# Side-chain requirements of a nanobody against a plant uL6 domain protein

A surface made of a β-strand, a helix and their adjoining loops poses a mixed chemical problem. A binder must cover nonpolar side chains without crowding them, while giving partners to the polar groups that it takes away from water. The site studied here was of this kind, and belonged to a large ribosomal subunit protein uL6 alpha-beta domain-containing protein from a flowering plant (Magnoliopsida).

The target sequence, possibly one domain of the protein, was: MEAKFFRFLKLVGVGYKARTEHEGRELFLKLGYSHEVQFTAPPGVRVFCFKPNIICCIGIDRDRVHQFAGAVRICKLHEKYKGKGLSYLEEPRPRLRAW

The starting binder, a nanobody (VHH) of 124 residues, was: EVQLVESGGGVVQPGGSLRLSCAASGFTFSDYNMYWYRQAAGIERELIASISKGGNTKYVDSVKGRFTISRDNSENTMYLQMNSLRAEDTGLYYCAALRREGNRIDLTKGGAYWGQGTLVTVSS

Predicted complex (target, then binder):
């Protein structure tokens, strides 16, 4: 199996949810607004939802995985008072290839 | 070739001011939302301010009232005016660019870029 790079993101907020389409090429974030925010992943990156609030970005190109995860993280513009708002937490990864 | 180049970092005393610049090339600057991030030693990179392509600004609470983000589309440059600097503002400051169309962020052809950073040190 070819080595892959992973980035995990956690949505923190009541009712915040993620879903994917097109075999992980499209990511949709429900962030409490009337509309969803849609991301189209670059070539070689796919997105999985382990839970409605936990996203994994995976691919063989570390820079593209990082850029995609960073773009999703950019959607968080403000941290509201504790317990509310969009926060991305990178969780411990079970394994990353040493580099 | 896309480039984001930060400048204006340096050493300054607490209470002082610095103005950072982010010069962009290789993409249509006016189509992108622009962002400032900072990274202190041992801490992950955090978003501190943003300015949309329409000029709408947002700040995290820790910098509100002290930092001002602005952009000049004719010079393809974003700025961060930092006033009343504190020791906790020390860190590496990065600019970032993101193209979005309403609710859609399409990364199939670029659309997200980061600079290399400029160092700000606040010390007495």
């Amino acid at each position: 199996m070819e080595a892959k790079f992973f980035r995990f993101l956690k949505l923190v907020g009541v009712g915040y949810k993620a879903r994917t389409e097109h075999e992980g090429r499209e990511l949709f974030l429900k962030l409490g607004y009337s509309h969803e925010v849609q991301f189209t992943a670059p070539p070689g990156v796919r997105v999985f939802c382990f839970k409605p609030n936990i996203i994994c970005c995976i691919g063989i190109d570390r820079d593209r995985v990082h850029q995609f995860a960073g773009a999703v993280r950019i959607c968080k513009l403000h941290e509201k008072y504790k317990g509310k708002g969009l926060s991305y937490l990178e969780e411990p990864r079970p394994r990353l290839r040493a580099w | 070739e896309v480039q984001l180049v930060e400048s204006g970092g340096g050493v300054v005393q607490p209470g002082g001011s610095l103005r950072l610049s982010c010069a962009a090339s290789g993409f249509t600057f006016s189509d992108y939302n622009m962002y400032w991030y900072r990274q202190a030693a041992g801490i992950e990179r955090e978003l501190i301010a943003s300015i949309s392509k329409g000029g709408n600004t947002k700040y995290v609470d820790s910098v509100k009232g002290r930092f001002t983000i602005s952009r000049d589309n004719s010079e393809n440059t974003m700025y961060l005016q930092m006033n009343s600097l504190r020791a906790e503002d020390t860190g590496l400051y990065y600019c970032a660019a993101l193209r979005r169309e309403g609710n859609r962020i399409d990364l199939t052809k670029g659309g997200a870029y980061w600079g290399q950073g400029t160092l700000v040190t606040v010390s007495s």

All structures and outcomes were computed rather than measured, so every effect on binding is a prediction. Each candidate carried one change and was compared with its parent, the best design up to that point. Residues are numbered sequentially along each chain, not by an antibody scheme, and CDR denotes a complementarity-determining region.

(1) Changing lysine 58 to glycine, in CDR2, was predicted to be strongly unfavorable for binding. Lys58 had only grazed the target's His78, yet the candidate could not be placed reliably on the target. So marginal a contact did not explain the loss, although the flexibility of glycine may have loosened the surrounding backbone. The starting design remained the parent.

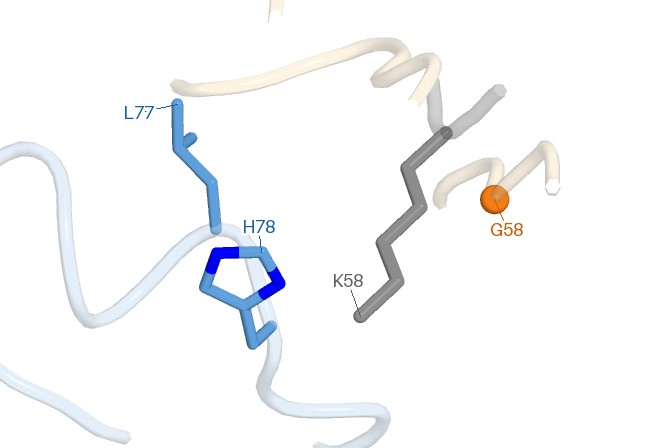
Lysine 58 to glycine beside target Leu77 and His78, with the old side chain gray, the new residue orange and the target's residues blue. In every panel, a dashed line is a polar contact in that particular model; the text follows the consensus of the predictions, so the two can differ.

(2) According to the structural model, changing asparagine 103 to glycine, in CDR3, greatly decreased binding. Asn103 had rested against the target's His35 and hydrogen-bonded to it, while its backbone paired with that of target Gln38. The candidate had no dependable bound structure and was discarded. Glycine probably both forfeited the histidine contact and made the loop harder to order.

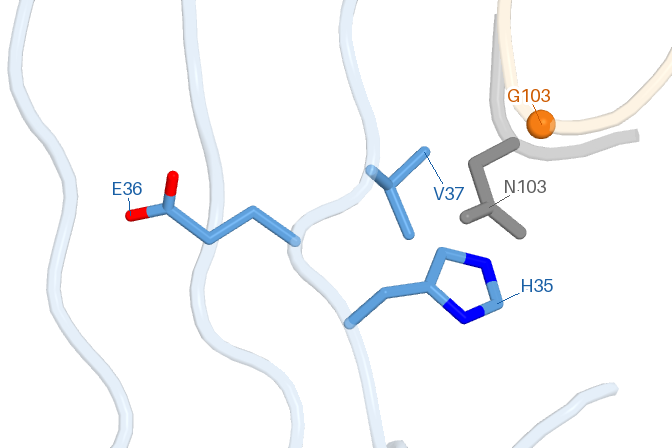
Asparagine 103 to glycine, with target His35, Glu36 and Val37.

(3) For the leucine 107 to valine variant, in CDR3, the predicted strength of binding shrank sharply. Leu107 had combined backbone hydrogen bonding to the target's Thr40 with packing against Phe68 and Ala71, linking the target's strand and helix. No convincing complex emerged with valine, which is also nonpolar but may have been too short to reach the helix. Leucine was kept.

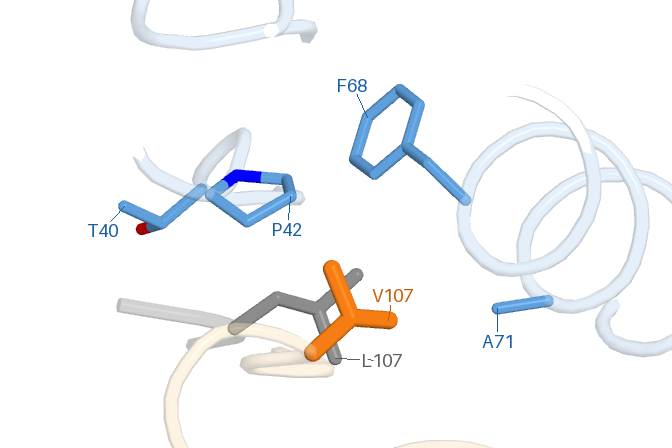
Leucine 107 to valine, with target Thr40, Pro42, Phe68 and Ala71.

(4) Changing alanine 112 to glutamine, in CDR3, was computed to be highly unfavorable for binding. Ala112 had lain against the target's Ala71, a meeting of small nonpolar residues that plausibly left little room for a long polar side chain. The candidate's position on the target was uncertain, and the change was dropped.

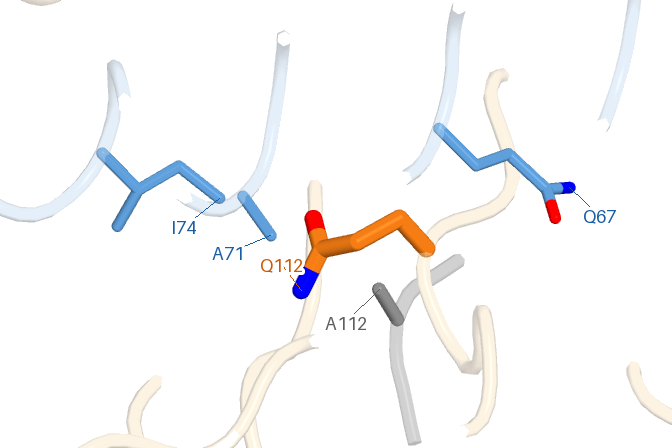
Alanine 112 to glutamine, laid onto the parent's pose, with target Gln67, Ala71 and Ile74.

(5) In the model, changing leucine 107 to tryptophan decreased binding severely. Leucine's fit against target Phe68 and Ala71 gave way to no well-defined complex, and the parent stood. The indole ring was probably too bulky. Taken with valine, this suggested that the site selected for shape as well as hydrophobicity.

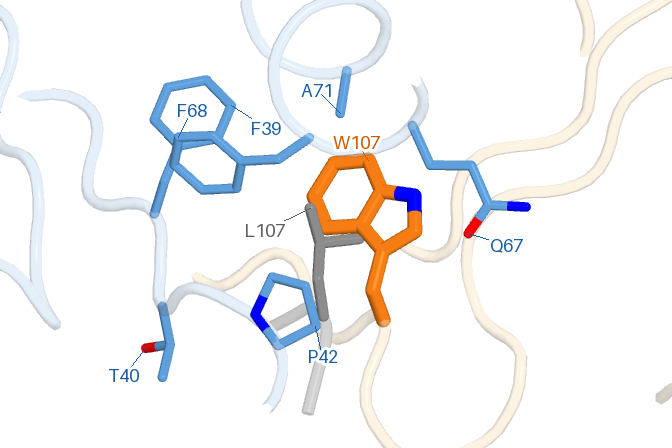
Leucine 107 to tryptophan, laid onto the parent's pose, among target residues including Phe39, Pro42, Phe68 and Ala71.

(6) For the leucine 98 to tryptophan variant, in CDR3, the expected strength of binding fell steeply. Leu98 had covered Ala71 and Ile74 on the target helix, whereas the candidate found no reliable orientation and was set aside. The fused rings of tryptophan may have been more than the space against the helix could accept.

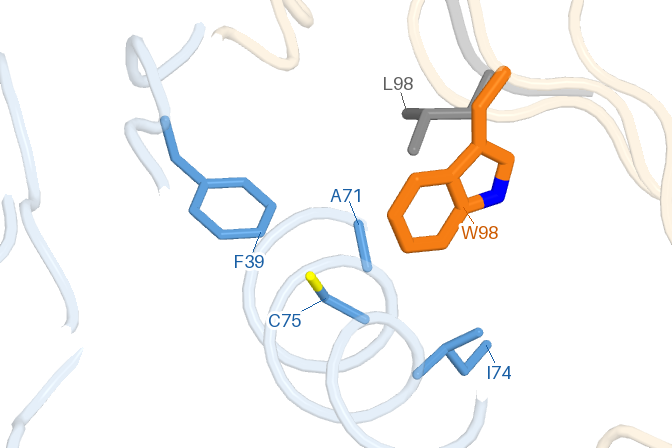
Leucine 98 to tryptophan, with target Phe39, Ala71, Ile74 and Cys75.

(7) Changing asparagine 103 to threonine was predicted to be unfavorable for binding, though less so than glycine. The bound arrangement was again unresolved, and asparagine stayed. Threonine can hydrogen-bond, but its shorter, branched side chain presumably could not meet the target's His35 as the amide had.

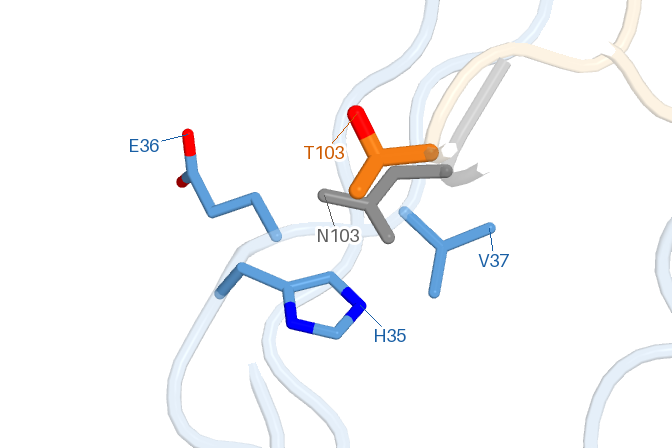
Asparagine 103 to threonine, with target His35, Glu36 and Val37.

(8) According to the model, changing aspartate 106 to threonine, in CDR3, greatly decreased binding. Asp106 had leaned on the target's Thr40 and lay between binder residues that paired with the target strand. Losing the charge or adding a β-branch might have distorted this segment, but there was no trustworthy complex to distinguish these explanations. The parent was retained.

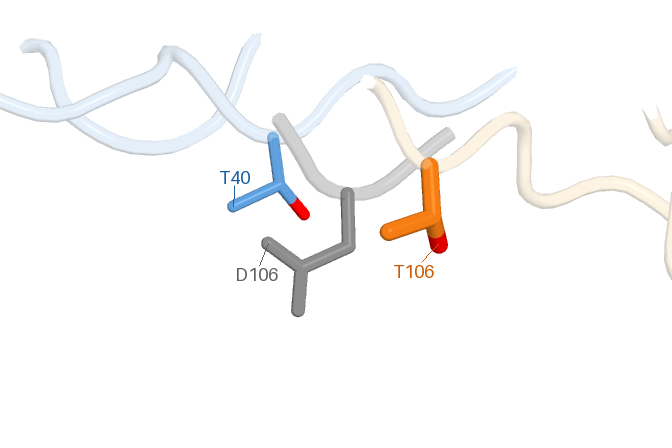
Aspartate 106 to threonine, with target Thr40.

(9) For the leucine 107 to glutamine variant, the computed strength of binding shrank markedly. The candidate lacked a credible placement and was rejected. Glutamine has ample reach, but it would bring an amide to the nonpolar surface of target Phe68 and Ala71, probably at an uncompensated cost in desolvation.

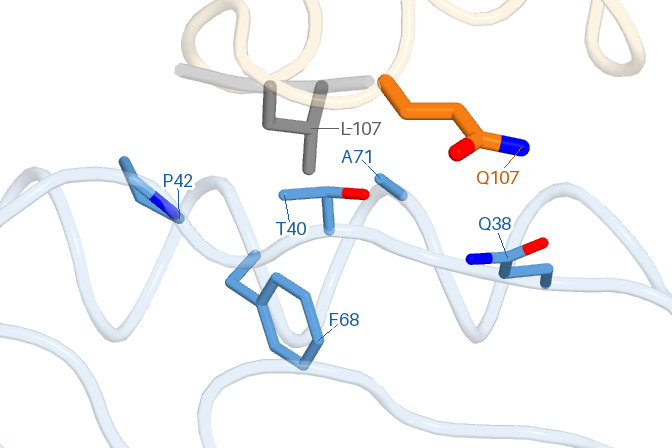
Leucine 107 to glutamine, laid onto the parent's pose, with target Gln38, Thr40, Pro42, Phe68 and Ala71.

(10) Changing isoleucine 105 to asparagine, in CDR3, was predicted to be very unfavorable for binding. Ile105 had made backbone hydrogen bonds with the target's Gln38 and Thr40 while contacting the intervening Phe39. Asparagine is polar and less inclined to form a strand, so it may have undermined both roles. No binding mode could be assigned with confidence, and isoleucine remained.

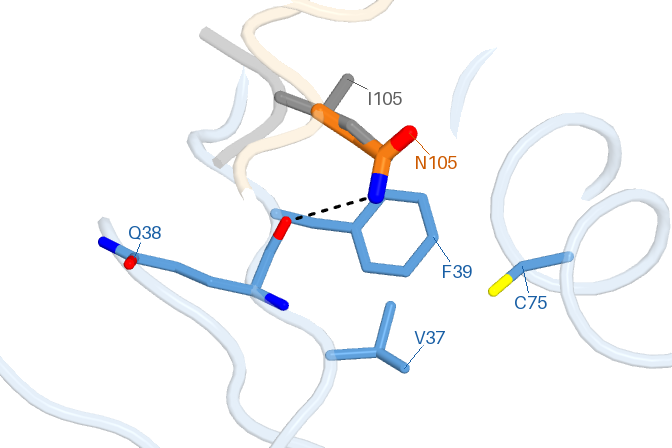
Isoleucine 105 to asparagine, with target Val37, Gln38, Phe39 and Cys75.

(11) As modelled, changing tyrosine 35 to leucine, in CDR1, decreased binding by a wide margin. Tyr35 had lain against the target's Ile74 and Leu77, but the candidate had no settled position and was not kept. Leucine may have lacked the breadth of the ring, either for covering the target or for supporting neighboring binder residues.

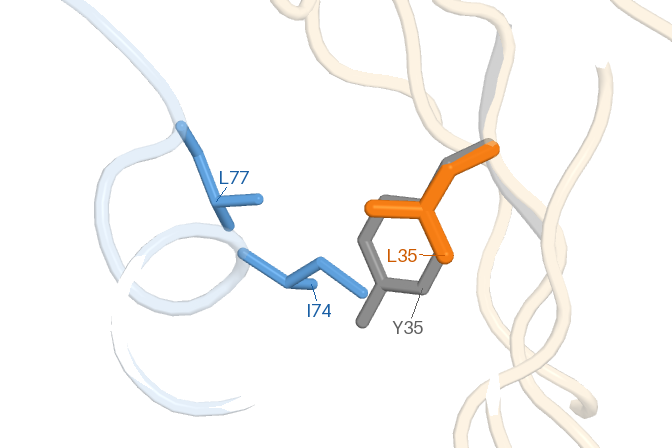
Tyrosine 35 to leucine, laid onto the parent's pose, with target Ile74 and Leu77.

(12) For the serine 50 to glycine variant, in CDR2, the predicted strength of binding declined. Ser50 had made only glancing contact with the target's Leu77, and the new complex was poorly defined. The contacts offered no clear explanation, and serine was retained.

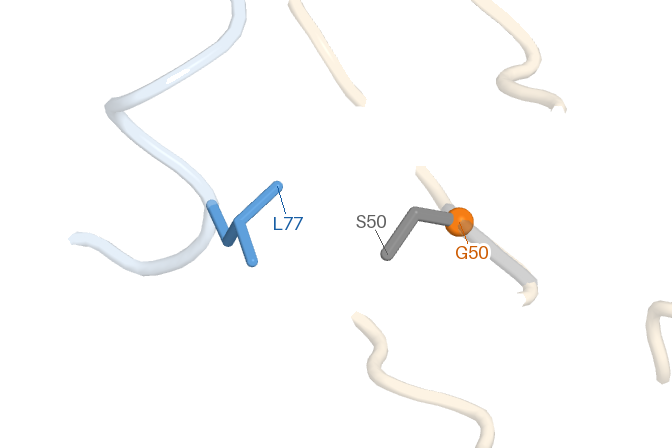
Serine 50 to glycine, laid onto the parent's pose, with target Leu77.

(13) Changing leucine 98 to isoleucine was predicted to be favorable for binding. Leucine had packed against target Ala71 and Ile74, whereas isoleucine merely brushed Ala71, and the nanobody shifted on the target. Its framework Tyr37 now lay against target Gln67 and hydrogen-bonded to that residue's backbone, and its Glu44 met target His66, although its Leu107 left Ala71. The benefit therefore seemed to come from the new orientation, which the altered branching may have permitted. This candidate became the parent.

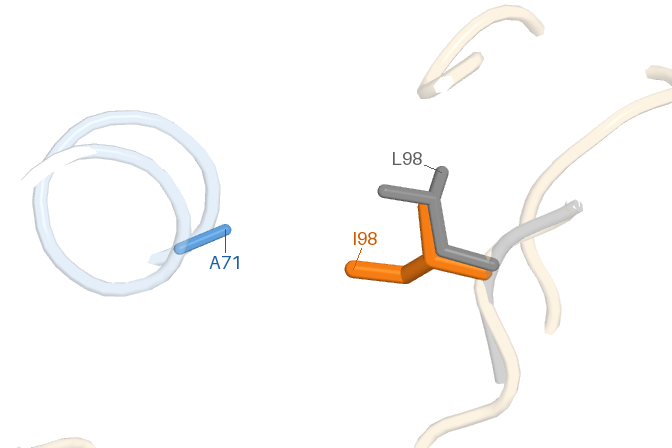
Leucine 98 to isoleucine, with the earlier binder laid onto the new pose, beside target Ala71.

(14) According to the structural model, changing leucine 107 to tyrosine greatly decreased binding. In the new parent, Leu107 sat against the target's Pro42 and Phe68 and still paired with the backbone of Thr40. Tyrosine gave no reliable complex and was discarded. As with tryptophan, a large rigid ring probably fitted poorly between strand and helix.

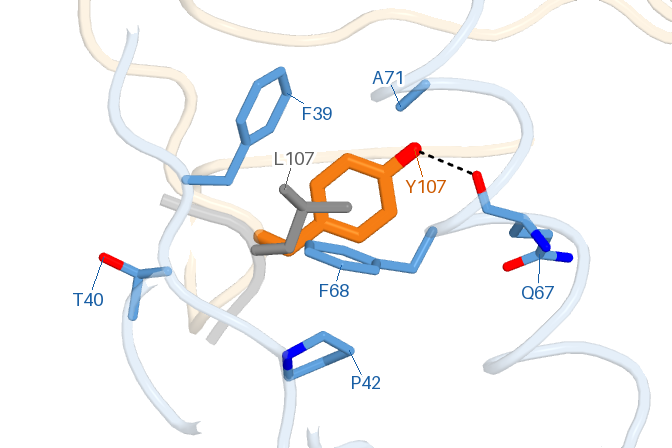
Leucine 107 to tyrosine, among target residues including Thr40, Pro42, Gln67 and Phe68.

(15) For the isoleucine 98 to phenylalanine variant, the predicted strength of binding persisted at about the parent's level. Phe98 made fuller contact with target Ala71, but the binder's Tyr35 lost its packing against target Ile74, and the effects may have offset each other. A single aromatic ring thus appeared tolerable here, but with no clear advantage, Ile98 was kept.

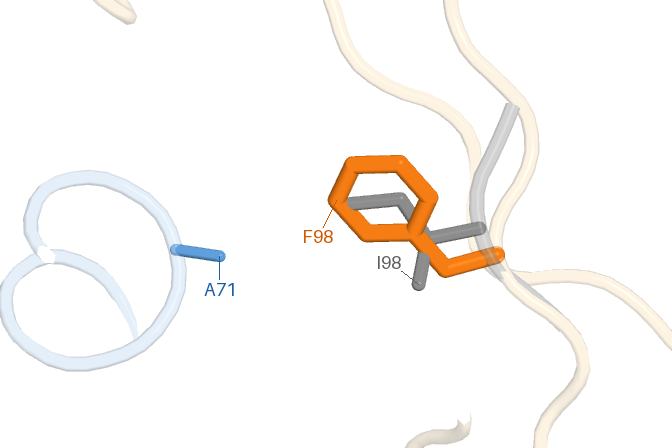
Isoleucine 98 to phenylalanine, with target Ala71.

(16) Changing lysine 58 to asparagine was computed to be strongly unfavorable for binding. In this parent, Lys58 lay against the target's Ile74 and hydrogen-bonded to the backbone of Cys75. With asparagine the nanobody moved, and the residue only skimmed target His78 and Lys80. The short amide probably could not replace a long aliphatic chain ending in a hydrogen-bond donor, and lysine stayed.

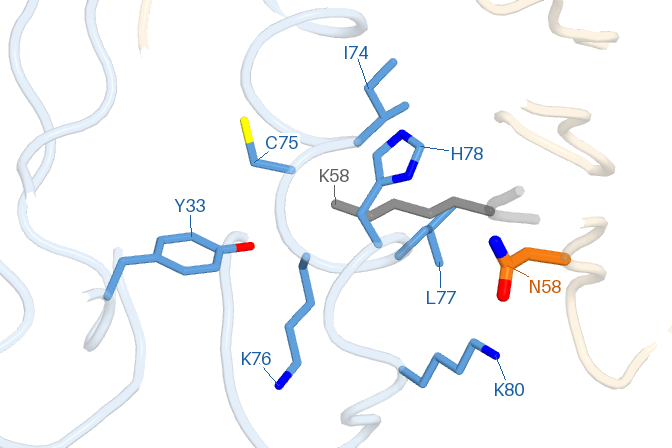
Lysine 58 to asparagine, among target residues including Ile74, Cys75, His78 and Lys80.

(17) In the model, changing tyrosine 35 to tryptophan decreased binding. The larger ring contacted target Ala71 instead of Ile74, while the binder's Leu107 and Thr108 lost their packing against target Pro42 and Thr40, respectively. Added bulk at the helix may have disturbed the seating of CDR3. The parent was unchanged.

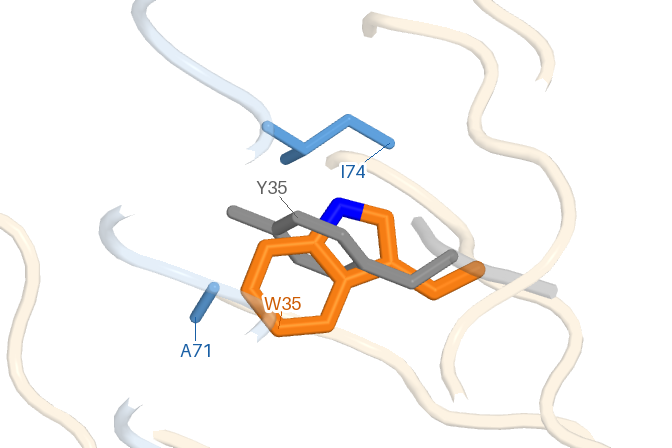
Tyrosine 35 to tryptophan, with target Ala71 and Ile74.

(18) For the threonine 108 to serine variant, in CDR3, the predicted strength of binding grew. Thr108 had pressed against the target's Thr40, whereas serine lightly touched the stretch from Thr40 to Pro43, and the binder's Tyr35 lost its packing against target Ile74. These contacts did not explain the gain, though removing a methyl group may have let the loop settle more easily. The change was carried forward.

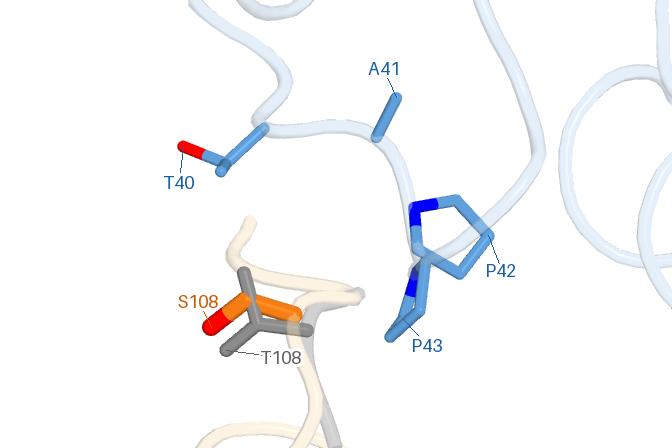
Threonine 108 to serine, with target Thr40, Ala41, Pro42 and Pro43.

The best design overall combined leucine 98 to isoleucine with threonine 108 to serine. It was predicted to bind far better than the starting nanobody, and its interface was modelled with moderate confidence.

Its sequence was: EVQLVESGGGVVQPGGSLRLSCAASGFTFSDYNMYWYRQAAGIERELIASISKGGNTKYVDSVKGRFTISRDNSENTMYLQMNSLRAEDTGLYYCAAIRREGNRIDLSKGGAYWGQGTLVTVSS

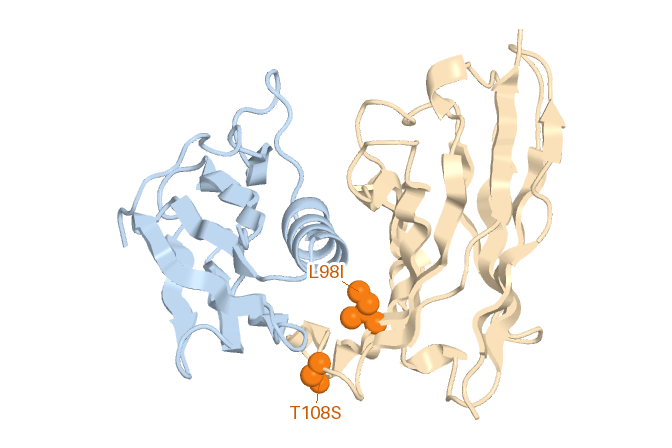
The whole final complex, with the target pale blue, the binder pale orange and the side chains that differ from the start as orange spheres.

Along the target strand, the predictions favored a CDR3 in which Asn103, Ile105 and Leu107 paired with the backbone at Gln38 and Thr40. The preferred side chains were an amide at 103 for target His35, a branched hydrocarbon at 105 for Phe39, and leucine at 107 for Pro42 and Phe68. Aspartate at 106 and serine at 108 were each preferred to threonine.

Along the target helix, the predictions favored lysine at binder position 58, reaching Ile74 and Cys75, and isoleucine or phenylalanine at 98. They also preferred alanine at 112, serine at 50 and tyrosine at 35, even though that ring's packing against Ile74 was dispensable. In the final model, the framework's Tyr37, Arg45 and Trp114 gathered around target Gln67, and its Leu47 covered Gly70, Ala71 and Ile74. The binder's Arg45 and Lys64 formed salt bridges with target Asp63 and Glu79, respectively, while its Asp61 left a like charge near Glu79. None of these framework positions was varied, so their importance remained an inference.

The changes to avoid, according to the predictions, were shorter, polar or aromatic replacements for Leu107, asparagine at 58 or 105, glutamine at 112, tryptophan at 35 or 98, and glycine at 50, 58 or 103. In these models the target rewarded small adjustments of shape more than added bulk.